# Substitutions in a nanobody designed against ribosome-binding factor A

Target, bacterial ribosome-binding factor A: MADRIGKPVSQRQLRVGEMIRQSLGMIFARNEAKVPNLETNTITVTEVKMSQDLKIAKAYVLPLGGKDSELVIKKLKECSFLIRKALSKKIIMKYLPKILFAKDDSFEYAEKIENLIKQTNK

Starting nanobody (VHH): QLQLVESGGGLVQAGGSLRLSCTASGSLLQMGWFRQGPGKEREFVAVINLELGITYYVDSVKGRFTISRDNAKNTLYLQMNSLKSEDTAVYYCAAIQRTGSGYRWYWGKGTRVTVSS

Predicted starting complex, target first:
Amino acid sequence: MADRIGKPVSQRQLRVGEMIRQSLGMIFARNEAKVPNLETNTITVTEVKMSQDLKIAKAYVLPLGGKDSELVIKKLKECSFLIRKALSKKIIMKYLPKILFAKDDSFEYAEKIENLIKQTNK
Amino acid sequence: QLQLVESGGGLVQAGGSLRLSCTASGSLLQMGWFRQGPGKEREFVAVINLELGITYYVDSVKGRFTISRDNAKNTLYLQMNSLKSEDTAVYYCAAIQRTGSGYRWYWGKGTRVTVSS
């Protein structure tokens, strides 16, 4: 978390993360990974967080309209090799990171806060 | 909270045209159109990635439908030409908005398109 003293994400982690986010975004928008039975063109890559050694990229995704989020994550995990293969064609790196997928839960968090506010106002 | 308002649906003869509109404001990352035909699941129709300017269509509408965005009017369009009876559906606008604390998705309420033979 950015407000903790001492160990924030490095500038290199931020730059590599953003580069991969943009490249995955393009791959998804153009359906270049050809994930079976999944239309990646409706999935937004909202953030990519890099490990300090840049060997792991955690990609957060949000399906348009929130549709079938758990199924989307499962399919992306099952087909990560296809996505990594497509990424290797767009990025020239000495060591291409392992890609992990996670659901962007920003909407669920905001909804939880709204429900708590309603309960306290009653 | 973002509200998506669709318009432009109606009854049209096969071979005809309609233009759907969806108004939405704010910092949007992606917008698109989905449709739900009678007895069917909601399916993808067309999407535009606003950050990259990339559009994508389901195969059944390629060459007939065009998605576009007028940023000055905050309006997403779907131009539907050469309409077929199988295009009959409720059409939904969807969007992903960047907020100060994260990202949120929204659906519109839908607009009905009926294509008569």

The site on the target includes a helical stretch from R21 to R30, a loop and strand from E39 to T46, a strand and loop from L62 to K67, and a helix bearing S106, F107 and A110. In the starting design, binder E51, L52 and I54 in CDR2 face the R21–R30 stretch, and binder Q30 hydrogen-bonds to target N41 and T44. Binder F34, A94 and I96 gather around target L64, while Y103, R104 and W105 in CDR3 reach target F107.

Residues are numbered sequentially along each chain, not by an antibody scheme. The structures are predictions, and every binding outcome is inferred from them without any measurement. Each mutant is made from and compared with the working design, meaning the best one so far.

1. I96→W/G102→L/R104→M is predicted to weaken binding greatly, and the starting design is kept. Binder I96 originally rests against target L62 and L64, and R104 lies on target F107 while forming a salt bridge with E114. The mutant cannot be placed reliably on the target, so its contacts are unknown. Crowding by tryptophan and loss of the arginine's charge are both plausible causes.

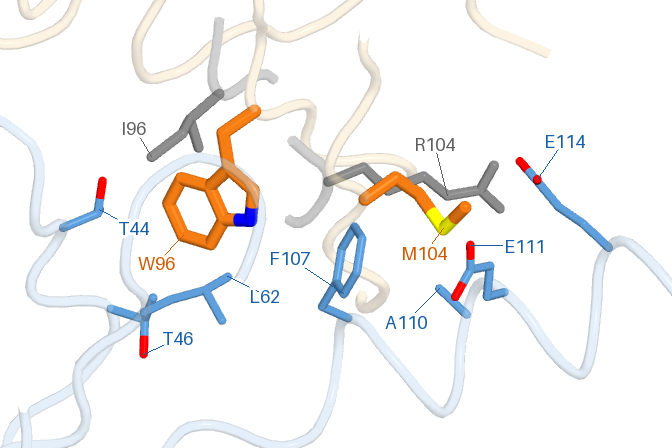
I96→W and R104→M near target L62, F107 and E114, with old side chains in gray, new ones in orange and target residues in blue. Only one of the repeated predictions is pictured each time, with dashes for its possible hydrogen bonds; only those that persist from model to model count as bonds in the text.

2. A94→Y/R104→Y/W105→Y is also predicted to weaken binding sharply and is set aside. Before the change, binder A94 contacts target L64, R104 contacts F107 and E114, and W105 spans L62, G65, G66 and F107. No dependable model of the new complex emerges. Tyrosine may be too large for the alanine's place, although the substitutions cannot be judged separately.

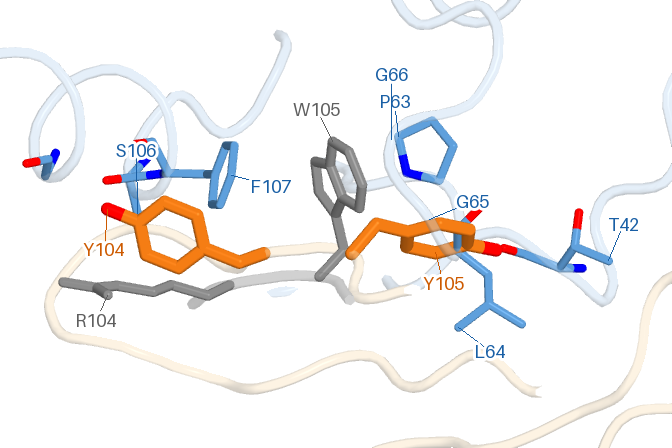
W105→Y and R104→Y, with the mutant laid onto the earlier design's pose, near target P63–G66, S106 and F107.

3. L52→F is predicted to strengthen binding greatly, and this mutant becomes the working design. Leucine at this CDR2 position touches only target M26, whereas phenylalanine covers Q22, G25 and M26. Because glycine has no side chain, G25 leaves a shallow recess on the helix, which a flat aromatic ring probably fills better than leucine does.

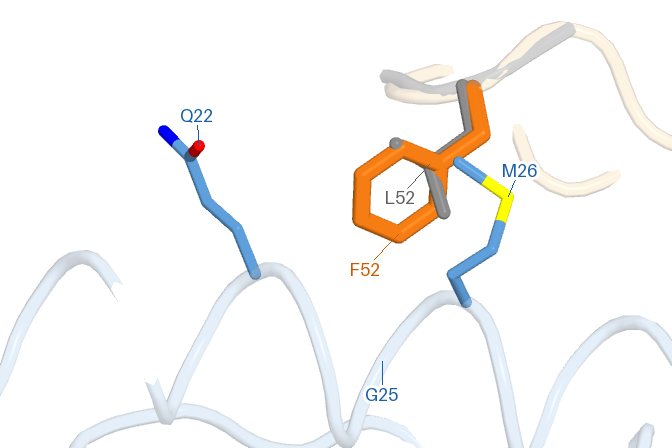
L52→F beside target Q22, G25 and M26.

4. For F52→E/A95→F/S101→N, the prediction is much weaker binding, so mutant 3 remains the working design. Binder A95 and S101 only graze the target, but F52 covers the patch at target Q22, G25 and M26. The mutant's placement is too uncertain to give contacts. Trading the ring for a carboxylate, which is costly to bury, is a likely contributor.

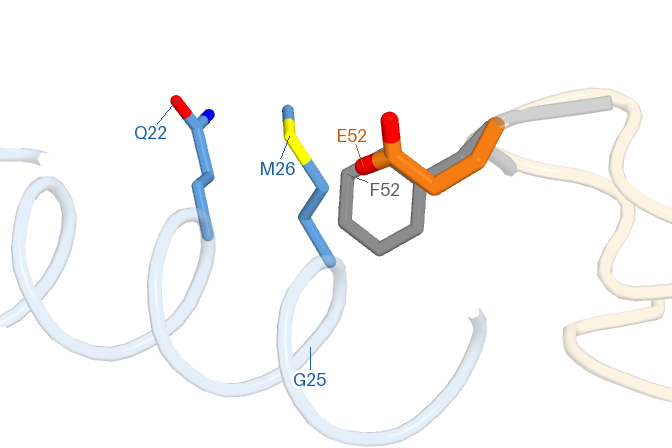
F52→E beside target Q22, G25 and M26.

5. V47→L/N49→D/A94→P is predicted to weaken binding severely and is dropped. In the working design, these binder positions touch target N41, A29 and L64, respectively, while the mutant has no well-defined position on the target. Proline removes a backbone NH and could disturb the strand leading into CDR3, but the larger leucine or the new charge could also be responsible.

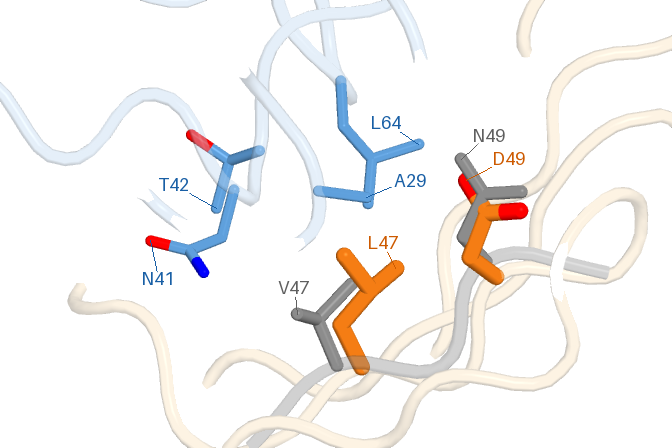
V47→L and N49→D with target A29, N41, T42 and L64.

6. M31→V/Y56→K/G102→Y is predicted to strengthen binding, and all three substitutions are carried forward. Where binder G102 only brushes target S106, tyrosine lies against S106, F107 and A110. Binder K56 still contacts target R30 and N41 but lacks the old hydrogen bond to N31, and position 31 stays at the fringe of target L64. The added aromatic packing on the helix is the likeliest source of the gain, though it is not tested alone.

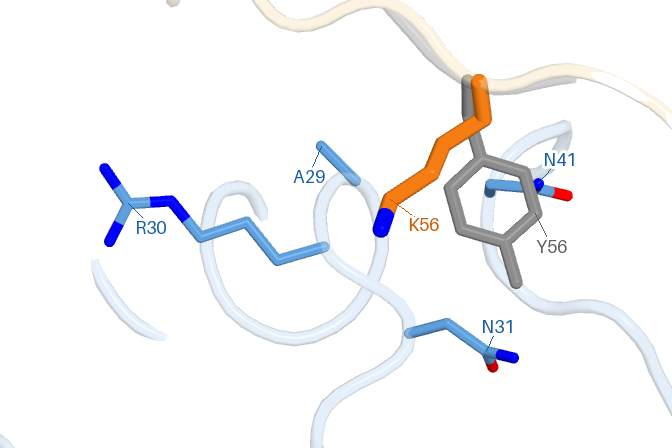
Y56→K with target A29, R30, N31 and N41.

7. On its own, Y103→L is predicted to weaken binding greatly, and the tyrosine is retained. Both side chains contact target T46. With leucine, however, binder Q30 and V47 lose their contacts with target T42, and binder I96 separates from L62. These wider losses suggest that the tyrosine helps seat the nanobody as a whole.

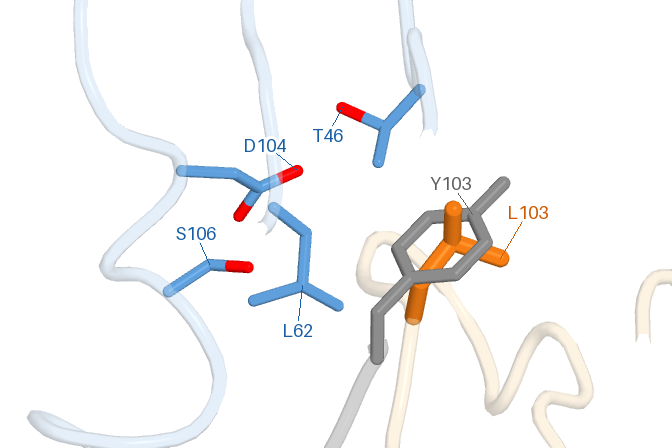
Y103→L with target T46, L62, D104 and S106.

8. W105→L leaves predicted binding about the same, so mutant 6 remains the working design. Tryptophan lies across target L62, G65 and G66, whereas leucine contacts L64. Binder Q30 also reaches target L64, and binder F34 reaches G65. The new contacts may offset the old, and the large ring appears dispensable here.

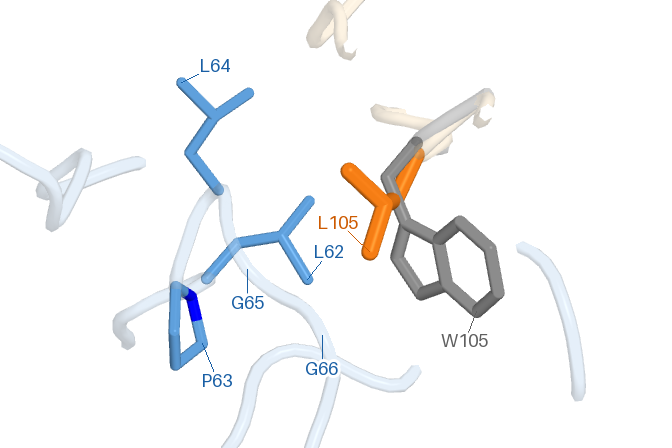
W105→L beside target L62–G66.

9. V31→M/K56→Y/W105→N is predicted to strengthen binding and becomes the working design. The first two substitutions restore starting residues, with binder Y56 now hydrogen-bonding to target E39. Binder N105 sits against target L64 and G65 and hydrogen-bonds to the backbone of P63 and G65, while binder Y103 regains a hydrogen bond to the T46 backbone. A small amide plausibly suits the exposed backbone of this glycine-rich loop, but the reversions may share the credit.

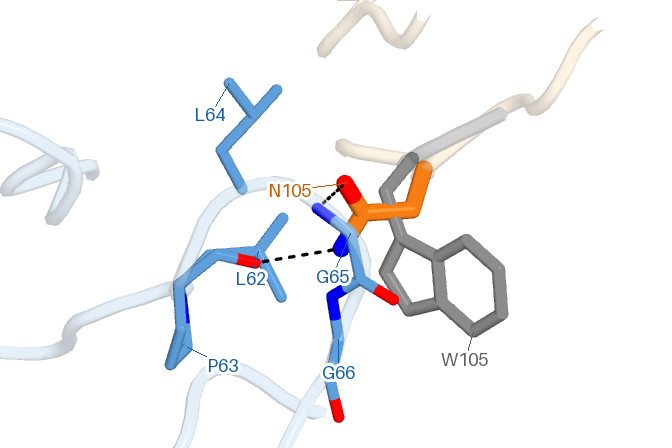
W105→N beside target L62–G66.

10. With I54→V/R98→K/N105→E, binding is predicted to weaken, and mutant 9 is kept. Binder V54 preserves the contacts with target A29 and R30, and neither residue at position 98 engages the target consistently. E105 hydrogen-bonds to the backbone of target G65 and G66 but not P63, and binder W107 loses its hydrogen bond to G65. Unlike asparagine, a charged glutamate side chain cannot donate a hydrogen bond, which may make it a poorer match for this loop.

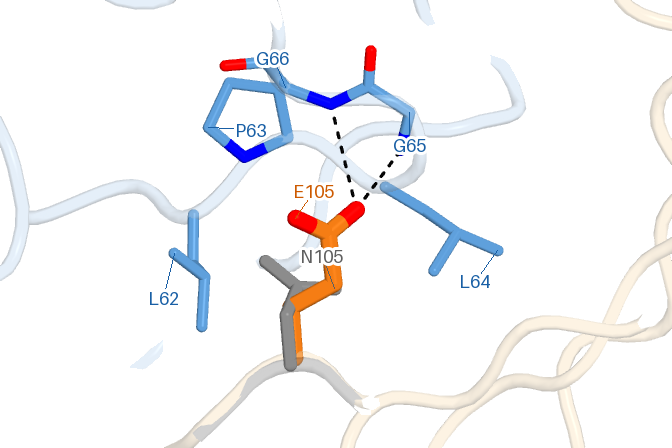
N105→E beside target L62–G66.

11. V47→H/S101→E/N105→F is predicted to weaken binding greatly and is not adopted. Binder F105 covers target L64 to G66 without the asparagine's hydrogen bonds. At position 47, packing against target T42 and L64 gives way to a hydrogen bond with the N41 backbone, while binder Q30 loses its own bond to that backbone. Since an earlier working design accommodates tryptophan at 105, the histidine may account for a good part of the loss.

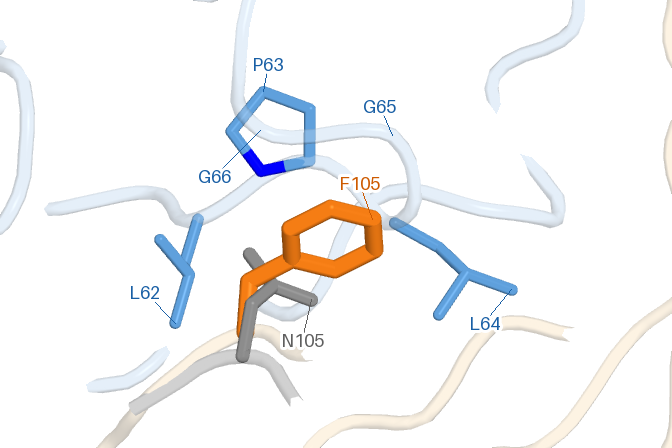
N105→F beside target L62–G66.

12. The single substitution F52→V is predicted to weaken binding sharply, so phenylalanine stays. Valine keeps the contact with target M26 but falls short of Q22 and G25, and binder Y103 loses its backbone hydrogen bond to target S106. Together with mutant 3, this suggests that hydrophobicity is not enough at position 52, where the ring's reach and shape seem to matter.

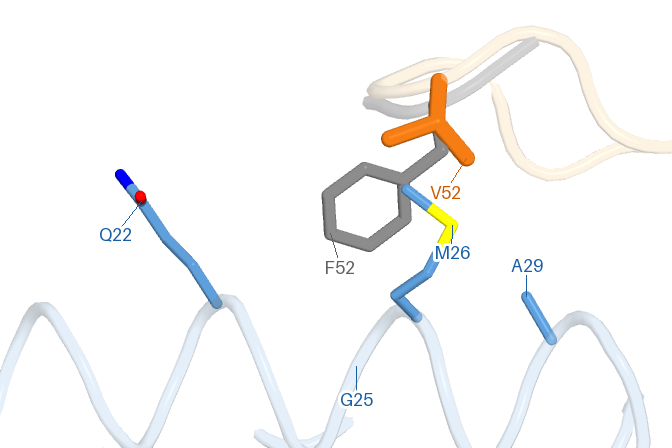
F52→V with target Q22, G25, M26 and A29.

13. E51→D/Y56→T/N105→M is predicted to weaken binding, leaving the working design unchanged. Binder D51 preserves the salt bridge with target R21, and the hydrogen bond from position 56 moves from target E39 to N41. M105 still touches target L64 and G65, but the loop loses its hydrogen bonds to binder positions 105 and 107. Packing gained elsewhere apparently does not compensate, although the shorter residues at 51 and 56 may also contribute.

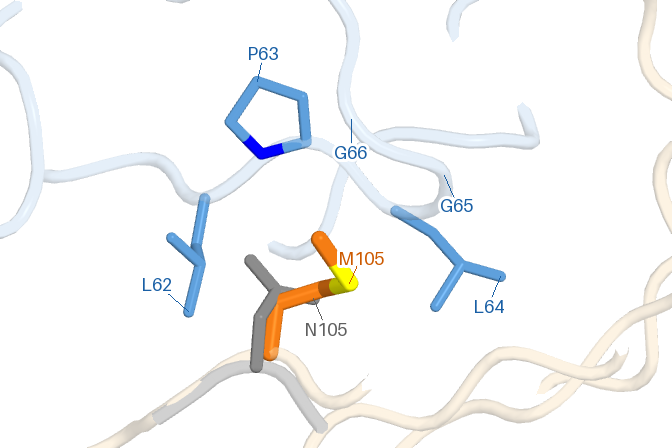
N105→M beside target L62–G66.

14. For F52→R/A94→I/Y103→W, predicted binding is far weaker, and the mutant is discarded. The nanobody shifts on the target, with R52 only skimming target M26 and I94 making no lasting contact where alanine met L64. Binder W103 still touches target T46 but lacks the hydrogen bonds to T46 and S106. Single substitutions show that both 52 and 103 are sensitive, so several causes may combine.

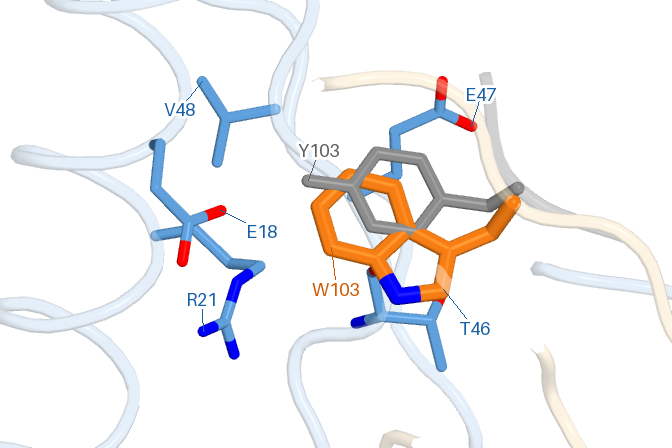
Y103→W, with the old binder laid onto the new pose, near target E18, R21 and T46–V48.

15. G32→F/I54→F/Y102→S is predicted to weaken binding severely and is not carried forward. Binder F32 gains packing against target L64, and F54 adds M26 to its contacts with A29 and R30. In contrast, S102 gives up target F107 and A110, binder Q30 loses its hydrogen bond to N41, and both Q30 and V47 part from T42. Removal of the tyrosine, displacement of neighbors by the new rings, or both could explain the result.

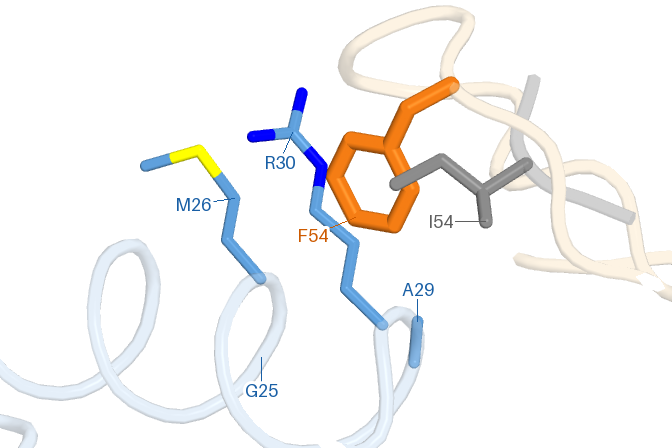
I54→F with target G25, M26, A29 and R30.

16. S101→Y is predicted to have little effect on binding, and serine is kept. Either residue makes only glancing contact with target S106, so the added ring at this CDR3 position seems to find no useful surface.

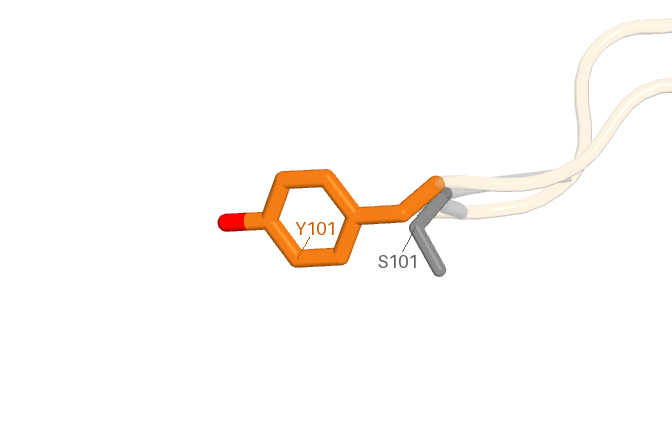
S101→Y, with no target residue close enough to be drawn.

17. With S101→R, predicted binding is again essentially unchanged, and mutant 9 remains the working design. Serine's faint contact with target S106 disappears, and arginine finds no stable partner. Binder Y103 also loses its backbone hydrogen bond to S106, which suggests that this bond is not critical in itself.

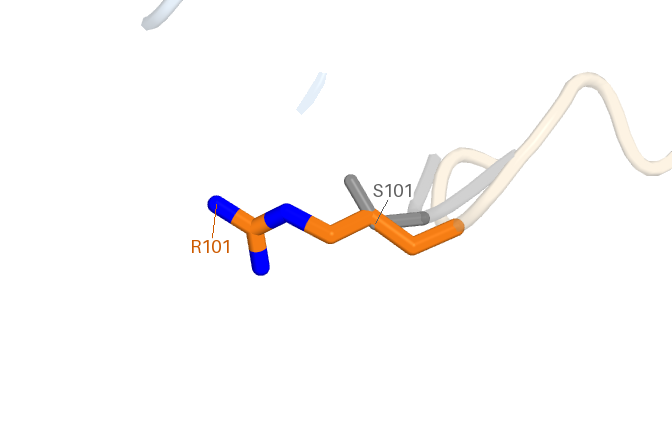
S101→R, with no target residue near enough to appear.

18. Y56→F/Y102→A/Y103→R is predicted to weaken binding and is set aside. Binder F56 touches target E39 and N41 but has no hydroxyl for the hydrogen bond to E39. A102 and R103 no longer engage the target steadily, whereas the tyrosines cover T46, S106, F107 and A110. These losses probably explain the decline, but the contacts do not show why it is milder than that of Y103→L in an earlier background.

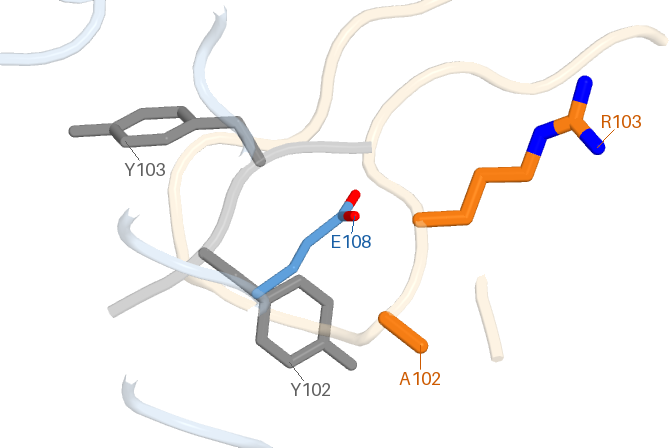
Y103→R and Y102→A, with the old binder laid onto the new pose, shown with target E108.

The best design overall is mutant 9, which differs from the start by L52→F/G102→Y/W105→N. It is predicted to bind far more strongly than the starting design, and its interface is modelled with confidence.

Final nanobody: QLQLVESGGGLVQAGGSLRLSCTASGSLLQMGWFRQGPGKEREFVAVINLEFGITYYVDSVKGRFTISRDNAKNTLYLQMNSLKSEDTAVYYCAAIQRTGSYYRNYWGKGTRVTVSS

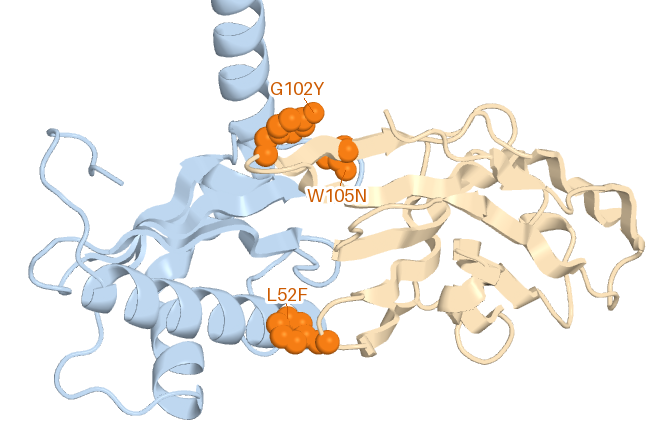
The whole final complex, with the target in pale blue, the binder in pale orange and the side chains that differ from the start as orange spheres.

Against this target, the predictions favor aromatic side chains on the helical patches and hydrogen-bonding groups beside exposed backbone. The clearest preferences, each supported by single substitutions, are for phenylalanine at binder position 52, covering target Q22, G25 and M26, and tyrosine at 103, against target T46. Combined substitutions also point to tyrosine at 102, on target S106, F107 and A110, and asparagine at 105, bonded to the backbone of target P63 and G65.

Around these positions, the favored design keeps nonpolar binder F34, V47, A94 and I96 against target L64. It also retains polar links from binder Q30 to target N41 and T44, from E51 to R21, from Y56 to E39 and from W107 to G65. Binder position 101 tolerates tyrosine or arginine without predicted benefit. The predictions argue against aliphatic or charged residues at 52 and against replacing Y103. Less certainly, because those changes come in groups, they also disfavor small residues at 102, replacements for N105, and added bulk at binder positions 32, 47, 94 and 96 around target L64.